An aspartate in a loop of the target, just past a pair of closely spaced cysteines, lay where the antibody's heavy-chain loops converged. The target was a RanBP2-type domain-containing protein from Fusarium, and the binder was an antibody Fv. Every structure and every effect on binding described here came from a model's predictions, and none was measured.

Target sequence: MATTTTVVRKDHKKWKCNKNISGRLCGTVTSMSNIYCDKCDNRRQTDDEALASDESSIGRMYHLDTSLTEHWEYTSPEPL

Starting design: VH: EVQLQQSGVELVRAGSSVKMSCKASGYTITNYLMNWVKQRPGQGLEWIGYNPRRGREPTYNEKFKGKTTLTVDKSSNTAYMQLRSLTSEDSAVYFCARQDREEDKGGMDYWGQGTTLTVSS VL: DIQMTQIPSSLSASLGDRVSISCRASQDIKYLLNWYQQKPDGTIKLLIYFASNLQSGVPSRFSGSGSGTDYSLTISNLEQEDIATYFCQQDWDKPYTFGGGTKLEIK

In silico complex, binder last:
């Protein structure tokens, strides 16, 4: 069951950069405390993957609005 | 006050190399991205690549990979672009342009005045 | 690479007019669209970032709008200093790509 929110879920610890660089996705994993990719230095943006601390996928950024508010879609249930 | 001061007009022979500079003042160059942009008359603007923050590897437009080397000298707060194996197609104005990474803003917020390169046969 | 198509390529208008410049991307760029002004002396400045955010120091008569593949720059109440060439640029993919430019003249 997917949920969308502007509130970062507690287990959302990392993100994966999906920036397309000449036909290739960056793929670098960065801590949520940093909005810029550790490799390519691009801002996290729509379609970047939400990851738990073990780097398992828990969702993605659904939308980055023009006020720079991030909207996350979580596709895994929150752990107890 | 942020300023980007580019090196002067270059007139060079085909087949040679040129290294042009972009000196930053008013901020620390390694804290921001430094883009390079080519403008030929009547052909608009082409992005060449950028130096990322903190001495990471540059990102290049694939069209310019064999042609271009982007470097930064932290001690002089200056970015450099080298073009090699020059041809008449390289004759253009070249801009450096800063891109913010401190205030979560977009776009290239400060531009140098441009360096005009003329390649003669 | 994402192609950016800018229309019109040139524009002639009167002082005080309201004009709009269109920029179309070859794919959805999710608001990652910037506008630049190049004055006749060749100097370039940022006007609008992230489709609709006005850069500090830019007059409020400039505005940006759009979504998906279709974006526009609007200049209200044209002034003599607005004589320039205007470029859009996408920031969704690398390489960054620019529109072909719109040259604005005052008649």
């Amino acid at each position: 069951m997917a949920t969308t929110t502007t509130v970062v879920r507690k287990d959302h610890k990392k993100w994966k950069c999906n920036k397309n660089i000449s036909g290739r996705l960056c793929g670098t994993v960065t801590s949520m405390s940093n909005i810029y990719c550790d490799k390519c230095d691009n801002r996290r943006q729509t379609d970047d993957e939400a990851l738990a601390s073990d780097e398992s996928s828990i969702g993605r950024m659904y939308h980055l609005d023009t006020s720079l508010t991030e909207h996350w879609e979580y596709t895994s249930p929150e752990p107890l | 006050e942020v300023q980007l001061q580019q090196s002067g007009v270059e007139l060079v022979r085909a087949g040679s190399s040129v290294k042009m500079s972009c000196k930053a003042s008013g901020y620390t160059i390694t804290n921001y991205l430094m883009n390079w942009v080519k403008q030929r008359p009547g052909q608009g603007l082409e992005w060449i690549g950028y130096n990322p923050r903190r001495g990471r590897e540059p990102t290049y437009n694939e069209k310019f990979k064999g042609k271009t080397t982007l470097t930064v000298d932290k001690s002089s707060n200056t970015a450099y672009m080298q073009l090699r194996s020059l041809t008449s197609e390289d004759s253009a104005v070249y801009f450096c342009a800063r891109q913010d990474r401190e205030e979560d803003k977009g776009g290239m917020d400060y531009w140098g005045q441009g360096t005009t390169l003329t390649v003669s046969s | 690479d994402i192609q950016m198509t800018q229309i019109p390529s040139s524009l002639s208008a009167s002082l005080g007019d309201r004009v709009s410049i269109s920029c179309r991307a070859s794919q959805d760029i999710k608001y990652l669209l910037n506008w630049y002004q190049q004055k006749p002396d060749g100097t370039i400045k940022l006007l609008i970032y992230f489709a609709s955010n006005l850069q500090s120091g830019v007059p409020s008569r400039f505005s940006g709008s759009g979504s998906g593949t279709d974006y526009s720059l609007t200049i209200s109440n044209l002034e003599q200093e607005d004589i320039a060439t205007y470029f859009c640029q996408q920031d969704w993919d690398k390489p960054y790509t620019f529109g072909g430019g719109t040259k604005l003249e005052i008649k």

Numbering is sequential along each chain. Binder residues are marked heavy or light, and all others belong to the target. The aspartate was Asp41, which formed salt bridges with heavy Arg53 and heavy Arg56 and touched heavy Leu33 and heavy Arg101. The third light-chain loop made backbone hydrogen bonds along the stretch from Lys19 to Ser22, while light Tyr31, light Phe50 and light Asn53 met the patch around Thr66.

The first step combined heavy leucine 33 to valine, heavy aspartate 100 to asparagine, heavy aspartate 104 to asparagine and light lysine 94 to tyrosine. It ranked better than the start and became the working design. Light Lys94 had held a positive charge close to Lys19, whereas the tyrosine packed against that residue and kept the backbone hydrogen bonds to Asn20 and Ser22. Heavy position 104 exchanged its Arg43 salt bridge and Ile35 contact for a contact with Leu68. Heavy Val33 still touched Asp41, and heavy position 100 had no lasting contact in either form. Relief of charge repulsion may have helped, but the mutations could not be credited separately.

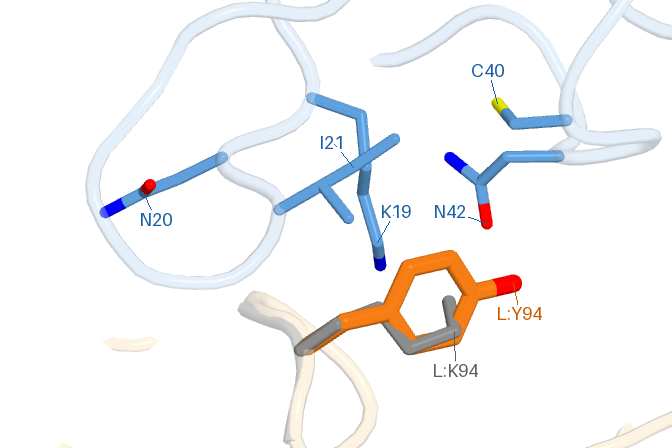
Light lysine 94 to tyrosine beside Lys19, Asn20, Ile21 and Asn42, with the old side chain gray, the new one orange and the target's residues blue. In every panel, a dashed line is a polar contact in that particular model; the discussion ignores those that don't recur across predictions.

Next came light leucine 32 to lysine, which scored above the working design and was kept. The leucine had only rested against Gln45, but the lysine formed a hydrogen bond with it. Light Phe50 also recovered contacts with Leu64, Asp65 and Thr66 that the first step had lost. A flexible hydrogen-bond donor probably suited the polar glutamine better than a hydrocarbon did.

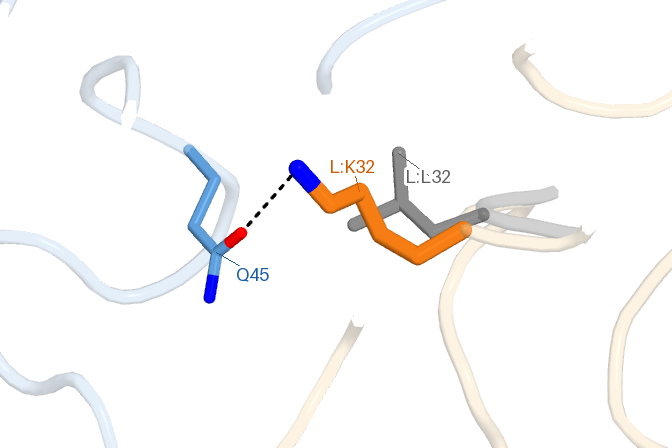
Light leucine 32 to lysine, shown with Gln45.

The third step changed heavy arginine 53 to tyrosine, heavy arginine 56 to lysine, heavy arginine 101 to tryptophan and light lysine 30 to proline. By the model, this variant was far less likely to bind, and it was dropped. Heavy Arg53 and heavy Arg101 had been forming salt bridges with Asp41, heavy Arg56 had bonded to the Asp38 backbone, and light Lys30 had touched Thr46. The variant could not be placed reliably, so its contacts were unknown. Removing positive charge from around an acidic loop was a plausible cause, though the bulky tryptophan or rigid proline could also have contributed.

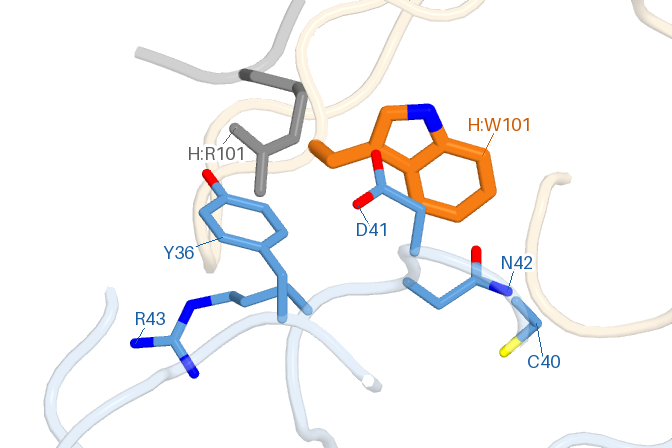
Heavy arginine 101 to tryptophan, laid onto the earlier design's pose near Tyr36, Asp41 and Arg43.

Light asparagine 53 to aspartate ranked far worse and was discarded. The asparagine had made a hydrogen bond to the backbone of Thr66, and the variant had no trustworthy position on the target. Aspartate has nearly the same shape, but its charged side chain cannot donate a hydrogen bond. The mutation may have removed a needed donor while bringing negative charge toward Asp65.

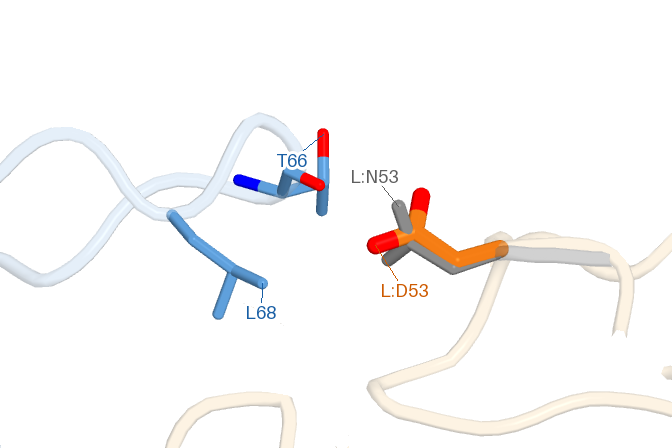
Light asparagine 53 to aspartate, overlaid on the earlier design's pose with Thr66 and Leu68.

Heavy valine 33 to alanine scored about level with the working design, so the valine stayed. The alanine scarcely reached Asp41, but heavy Pro52 came into contact with that residue, heavy Arg53 met Tyr36, and heavy Arg56 bonded to the Cys37 backbone. These neighbors may have made up for the lost packing.

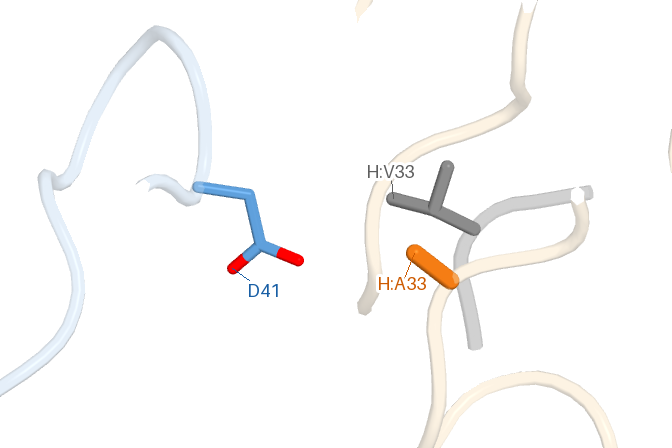
Heavy valine 33 to alanine, next to Asp41.

The sixth step, light tyrosine 31 to histidine, scored far below the working design and was not kept. The tyrosine had lain against both His63 and Thr66, while the histidine retained only Thr66. A smaller, more polar ring apparently could not cover this patch as well.

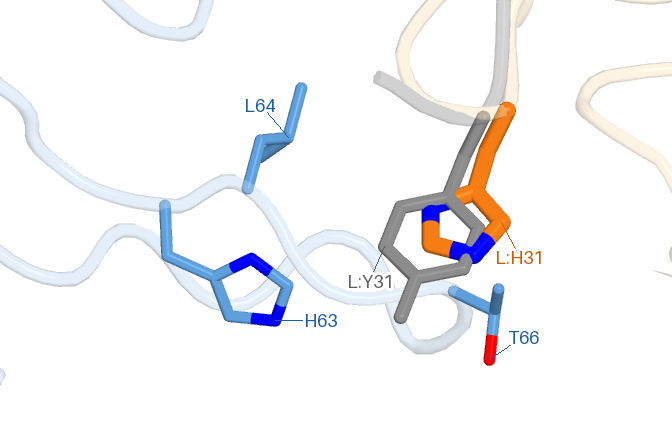
Light tyrosine 31 to histidine, with His63, Leu64 and Thr66.

With heavy valine 33 to tyrosine, the design ranked far worse, and the valine again stayed. Both side chains touched Asp41, so the contacts alone did not explain the drop. Since this position had accommodated leucine, valine and alanine, a large rigid ring may have crowded the space around the aspartate.

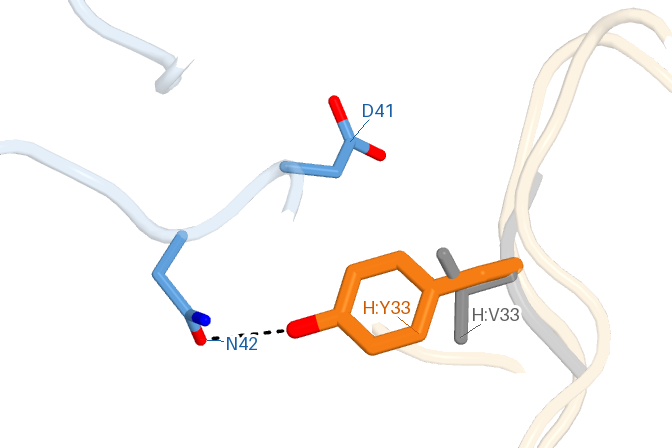
Heavy valine 33 to tyrosine, near Asp41 and Asn42.

The eighth step brought together heavy tyrosine 50 to histidine, heavy arginine 56 to glutamate, light tyrosine 31 to phenylalanine and light phenylalanine 50 to tryptophan. The model judged it far less likely to bind, and all four were set aside. The original heavy residues had bonded to the backbone at Cys40 and Asp38, and the light rings had covered His63 through Thr66 as well as Leu68. No dependable arrangement emerged for the variant. A glutamate facing Asp38 and Asp41 would be expected to repel them, but that effect was not isolated.

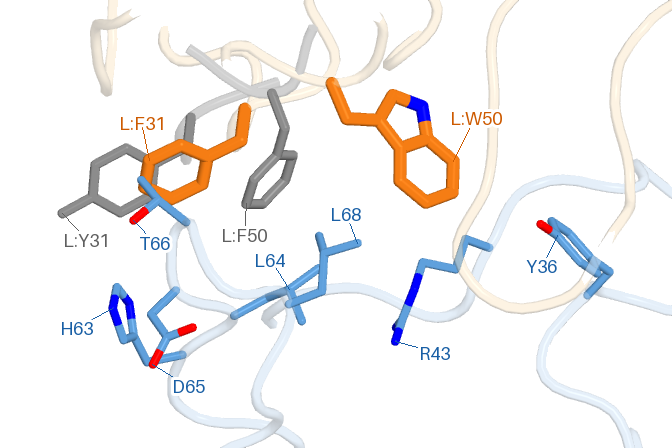
Light phenylalanine 50 to tryptophan and light tyrosine 31 to phenylalanine, with His63, Leu64, Asp65, Thr66 and Leu68.

Light aspartate 93 to asparagine ranked better and entered the working design. Old and new side chains both rested on Asn20, and no change in contacts accounted for the gain. One possibility was that a neutral amide cost less than a carboxylate to shield from water.

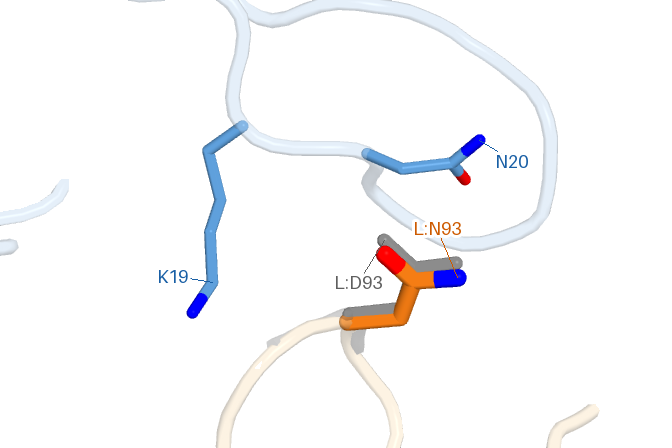
Light aspartate 93 to asparagine, beside Lys19 and Asn20.

Heavy arginine 54 to lysine left the ranking essentially unchanged and was not adopted. Neither residue made a lasting contact with the target, and the charge was preserved, which probably explained the indifference.

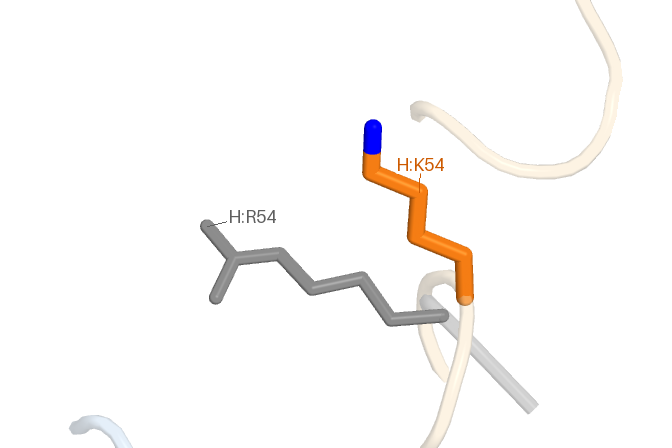
Heavy arginine 54 to lysine, with no target residue close enough to be drawn.

In the eleventh step, heavy tyrosine 32 to histidine made the design more likely to bind, by the model, and was carried forward. Neither ring engaged the target steadily. Elsewhere, heavy Pro52 and heavy Arg101 gained packing against Asp41 and heavy Arg56 against Lys39, while heavy Arg101 lost its backbone hydrogen bond to Tyr36. The benefit therefore seemed indirect, perhaps arising from the way the neighboring loops settled.

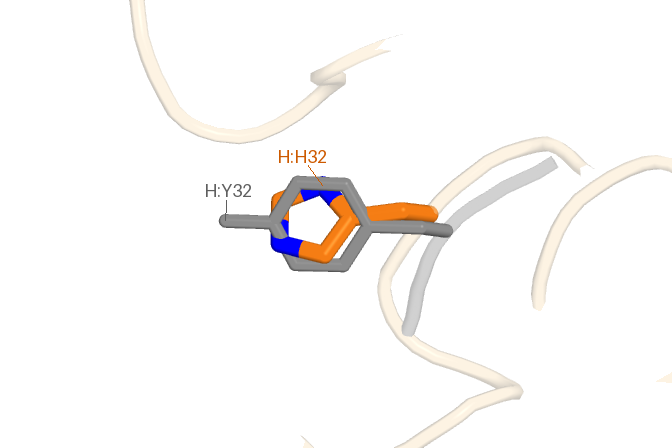
Heavy tyrosine 32 to histidine, with no target residue near enough to show.

Light tyrosine 94 to asparagine ranked about the same, and the tyrosine remained. The asparagine kept the backbone hydrogen bonds to Asn20 and Ser22 and the packing against Ile21, but lost touch with Lys19 and Asn42. Heavy Tyr50 and light Tyr96 formed hydrogen bonds with Asn42 instead. This suggested that the ring was dispensable as long as the backbone pairing held and other residues satisfied Asn42.

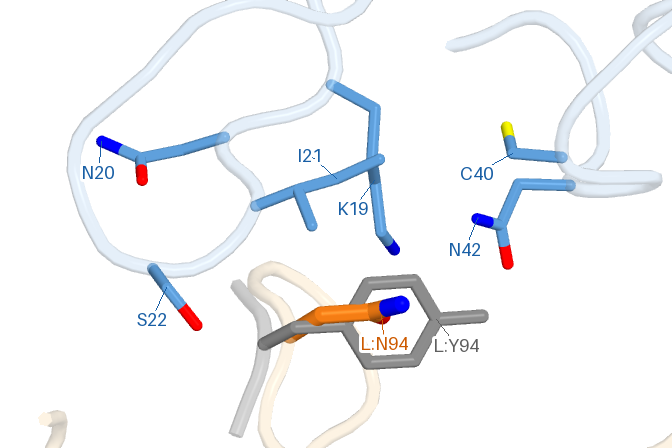
Light tyrosine 94 to asparagine, among Lys19, Asn20, Ile21, Ser22 and Asn42.

Heavy arginine 56 to phenylalanine scored below the working design and was rejected. The arginine had supplied a hydrogen bond to the Asp38 backbone and a salt bridge to Asp41. The phenylalanine lay against Asp38, Lys39 and Asp41 but could provide neither interaction. Although heavy Arg101 picked up a salt bridge to Asp41, nonpolar packing appeared to be a poor substitute on this charged loop.

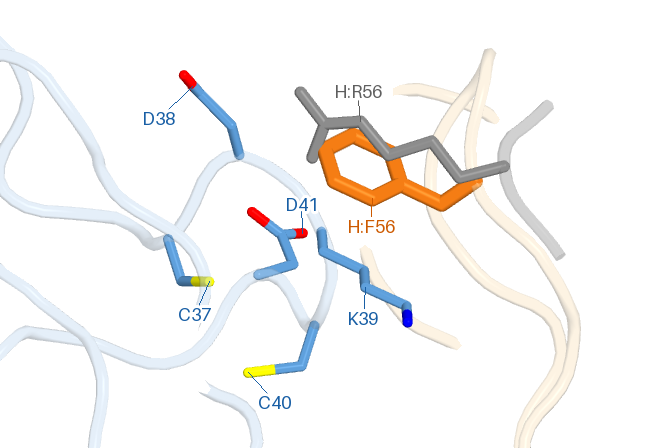
Heavy arginine 56 to phenylalanine, alongside Asp38, Lys39 and Asp41.

The fourteenth step, heavy arginine 53 to lysine, ranked worse, so the arginine was retained. The lysine still touched Asp41, but the salt bridge and backbone hydrogen bond to it were gone, as was the contact from heavy Pro52. Positive charge alone seemed insufficient. Arginine's longer reach and broad guanidinium group probably fitted the carboxylate better than lysine's single amine.

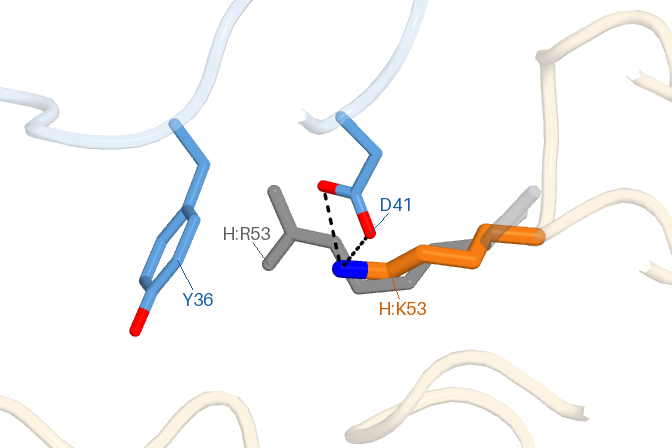
Heavy arginine 53 to lysine, with Tyr36 and Asp41.

The next step combined heavy lysine 105 to glycine, light phenylalanine 50 to valine, light asparagine 93 to phenylalanine and light tyrosine 94 to leucine. It scored below the working design and was left behind. Heavy position 105 lost a glancing contact with Tyr36, and light Val50 touched Thr66 in place of Leu64 and Leu68. Light Phe93 still met Asn20, while light Leu94 kept the backbone pairing and Ile21 but lost Lys19 and Asn42. Uncovering the target's leucines may have been costly, though no single mutation could be blamed.

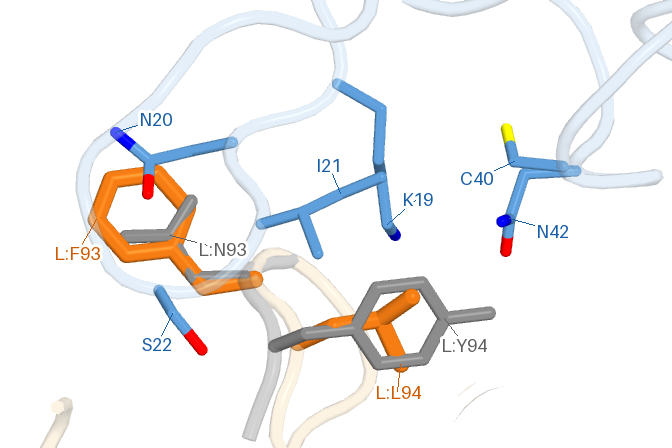
Light tyrosine 94 to leucine and light asparagine 93 to phenylalanine, with Lys19, Asn20, Ile21, Ser22 and Asn42.

The best design overall was the one reached in the eleventh step. It carried histidine 32, valine 33, asparagine 100 and asparagine 104 in the heavy chain, and lysine 32, asparagine 93 and tyrosine 94 in the light chain. It ranked far better than the start, and its interface was predicted with confidence.

Final design: VH: EVQLQQSGVELVRAGSSVKMSCKASGYTITNHVMNWVKQRPGQGLEWIGYNPRRGREPTYNEKFKGKTTLTVDKSSNTAYMQLRSLTSEDSAVYFCARQNREENKGGMDYWGQGTTLTVSS VL: DIQMTQIPSSLSASLGDRVSISCRASQDIKYKLNWYQQKPDGTIKLLIYFASNLQSGVPSRFSGSGSGTDYSLTISNLEQEDIATYFCQQDWNYPYTFGGGTKLEIK

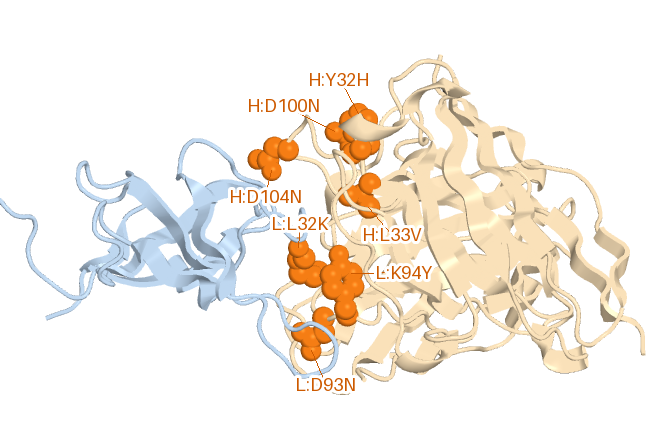
The whole final complex, with the target pale blue, the binder pale orange and the side chains that differ from the start as orange spheres.

At the target's acidic loop around Asp38 and Asp41, the predictions favored arginine at heavy 53 and heavy 56, with a small residue such as valine or alanine at heavy 33. Heavy Tyr50 and heavy Arg101 also held this loop, although neither was tested alone. At the patch from His63 to Leu68, they favored tyrosine at light 31 and a neutral hydrogen-bond donor, asparagine, at light 53. Phenylalanine at light 50 covered the leucines there, with less direct evidence of its value. In the remaining light-chain contacts, they favored lysine at light 32 facing Gln45, asparagine at light 93, and either tyrosine or asparagine at light 94, with its backbone paired to Asn20 and Ser22. The changes to avoid, by the model, were a bulky ring at heavy 33, a smaller polar ring at light 31, a negative charge at light 53 or light 93, and replacement of the arginines that bridged to Asp41, even by lysine at heavy 53.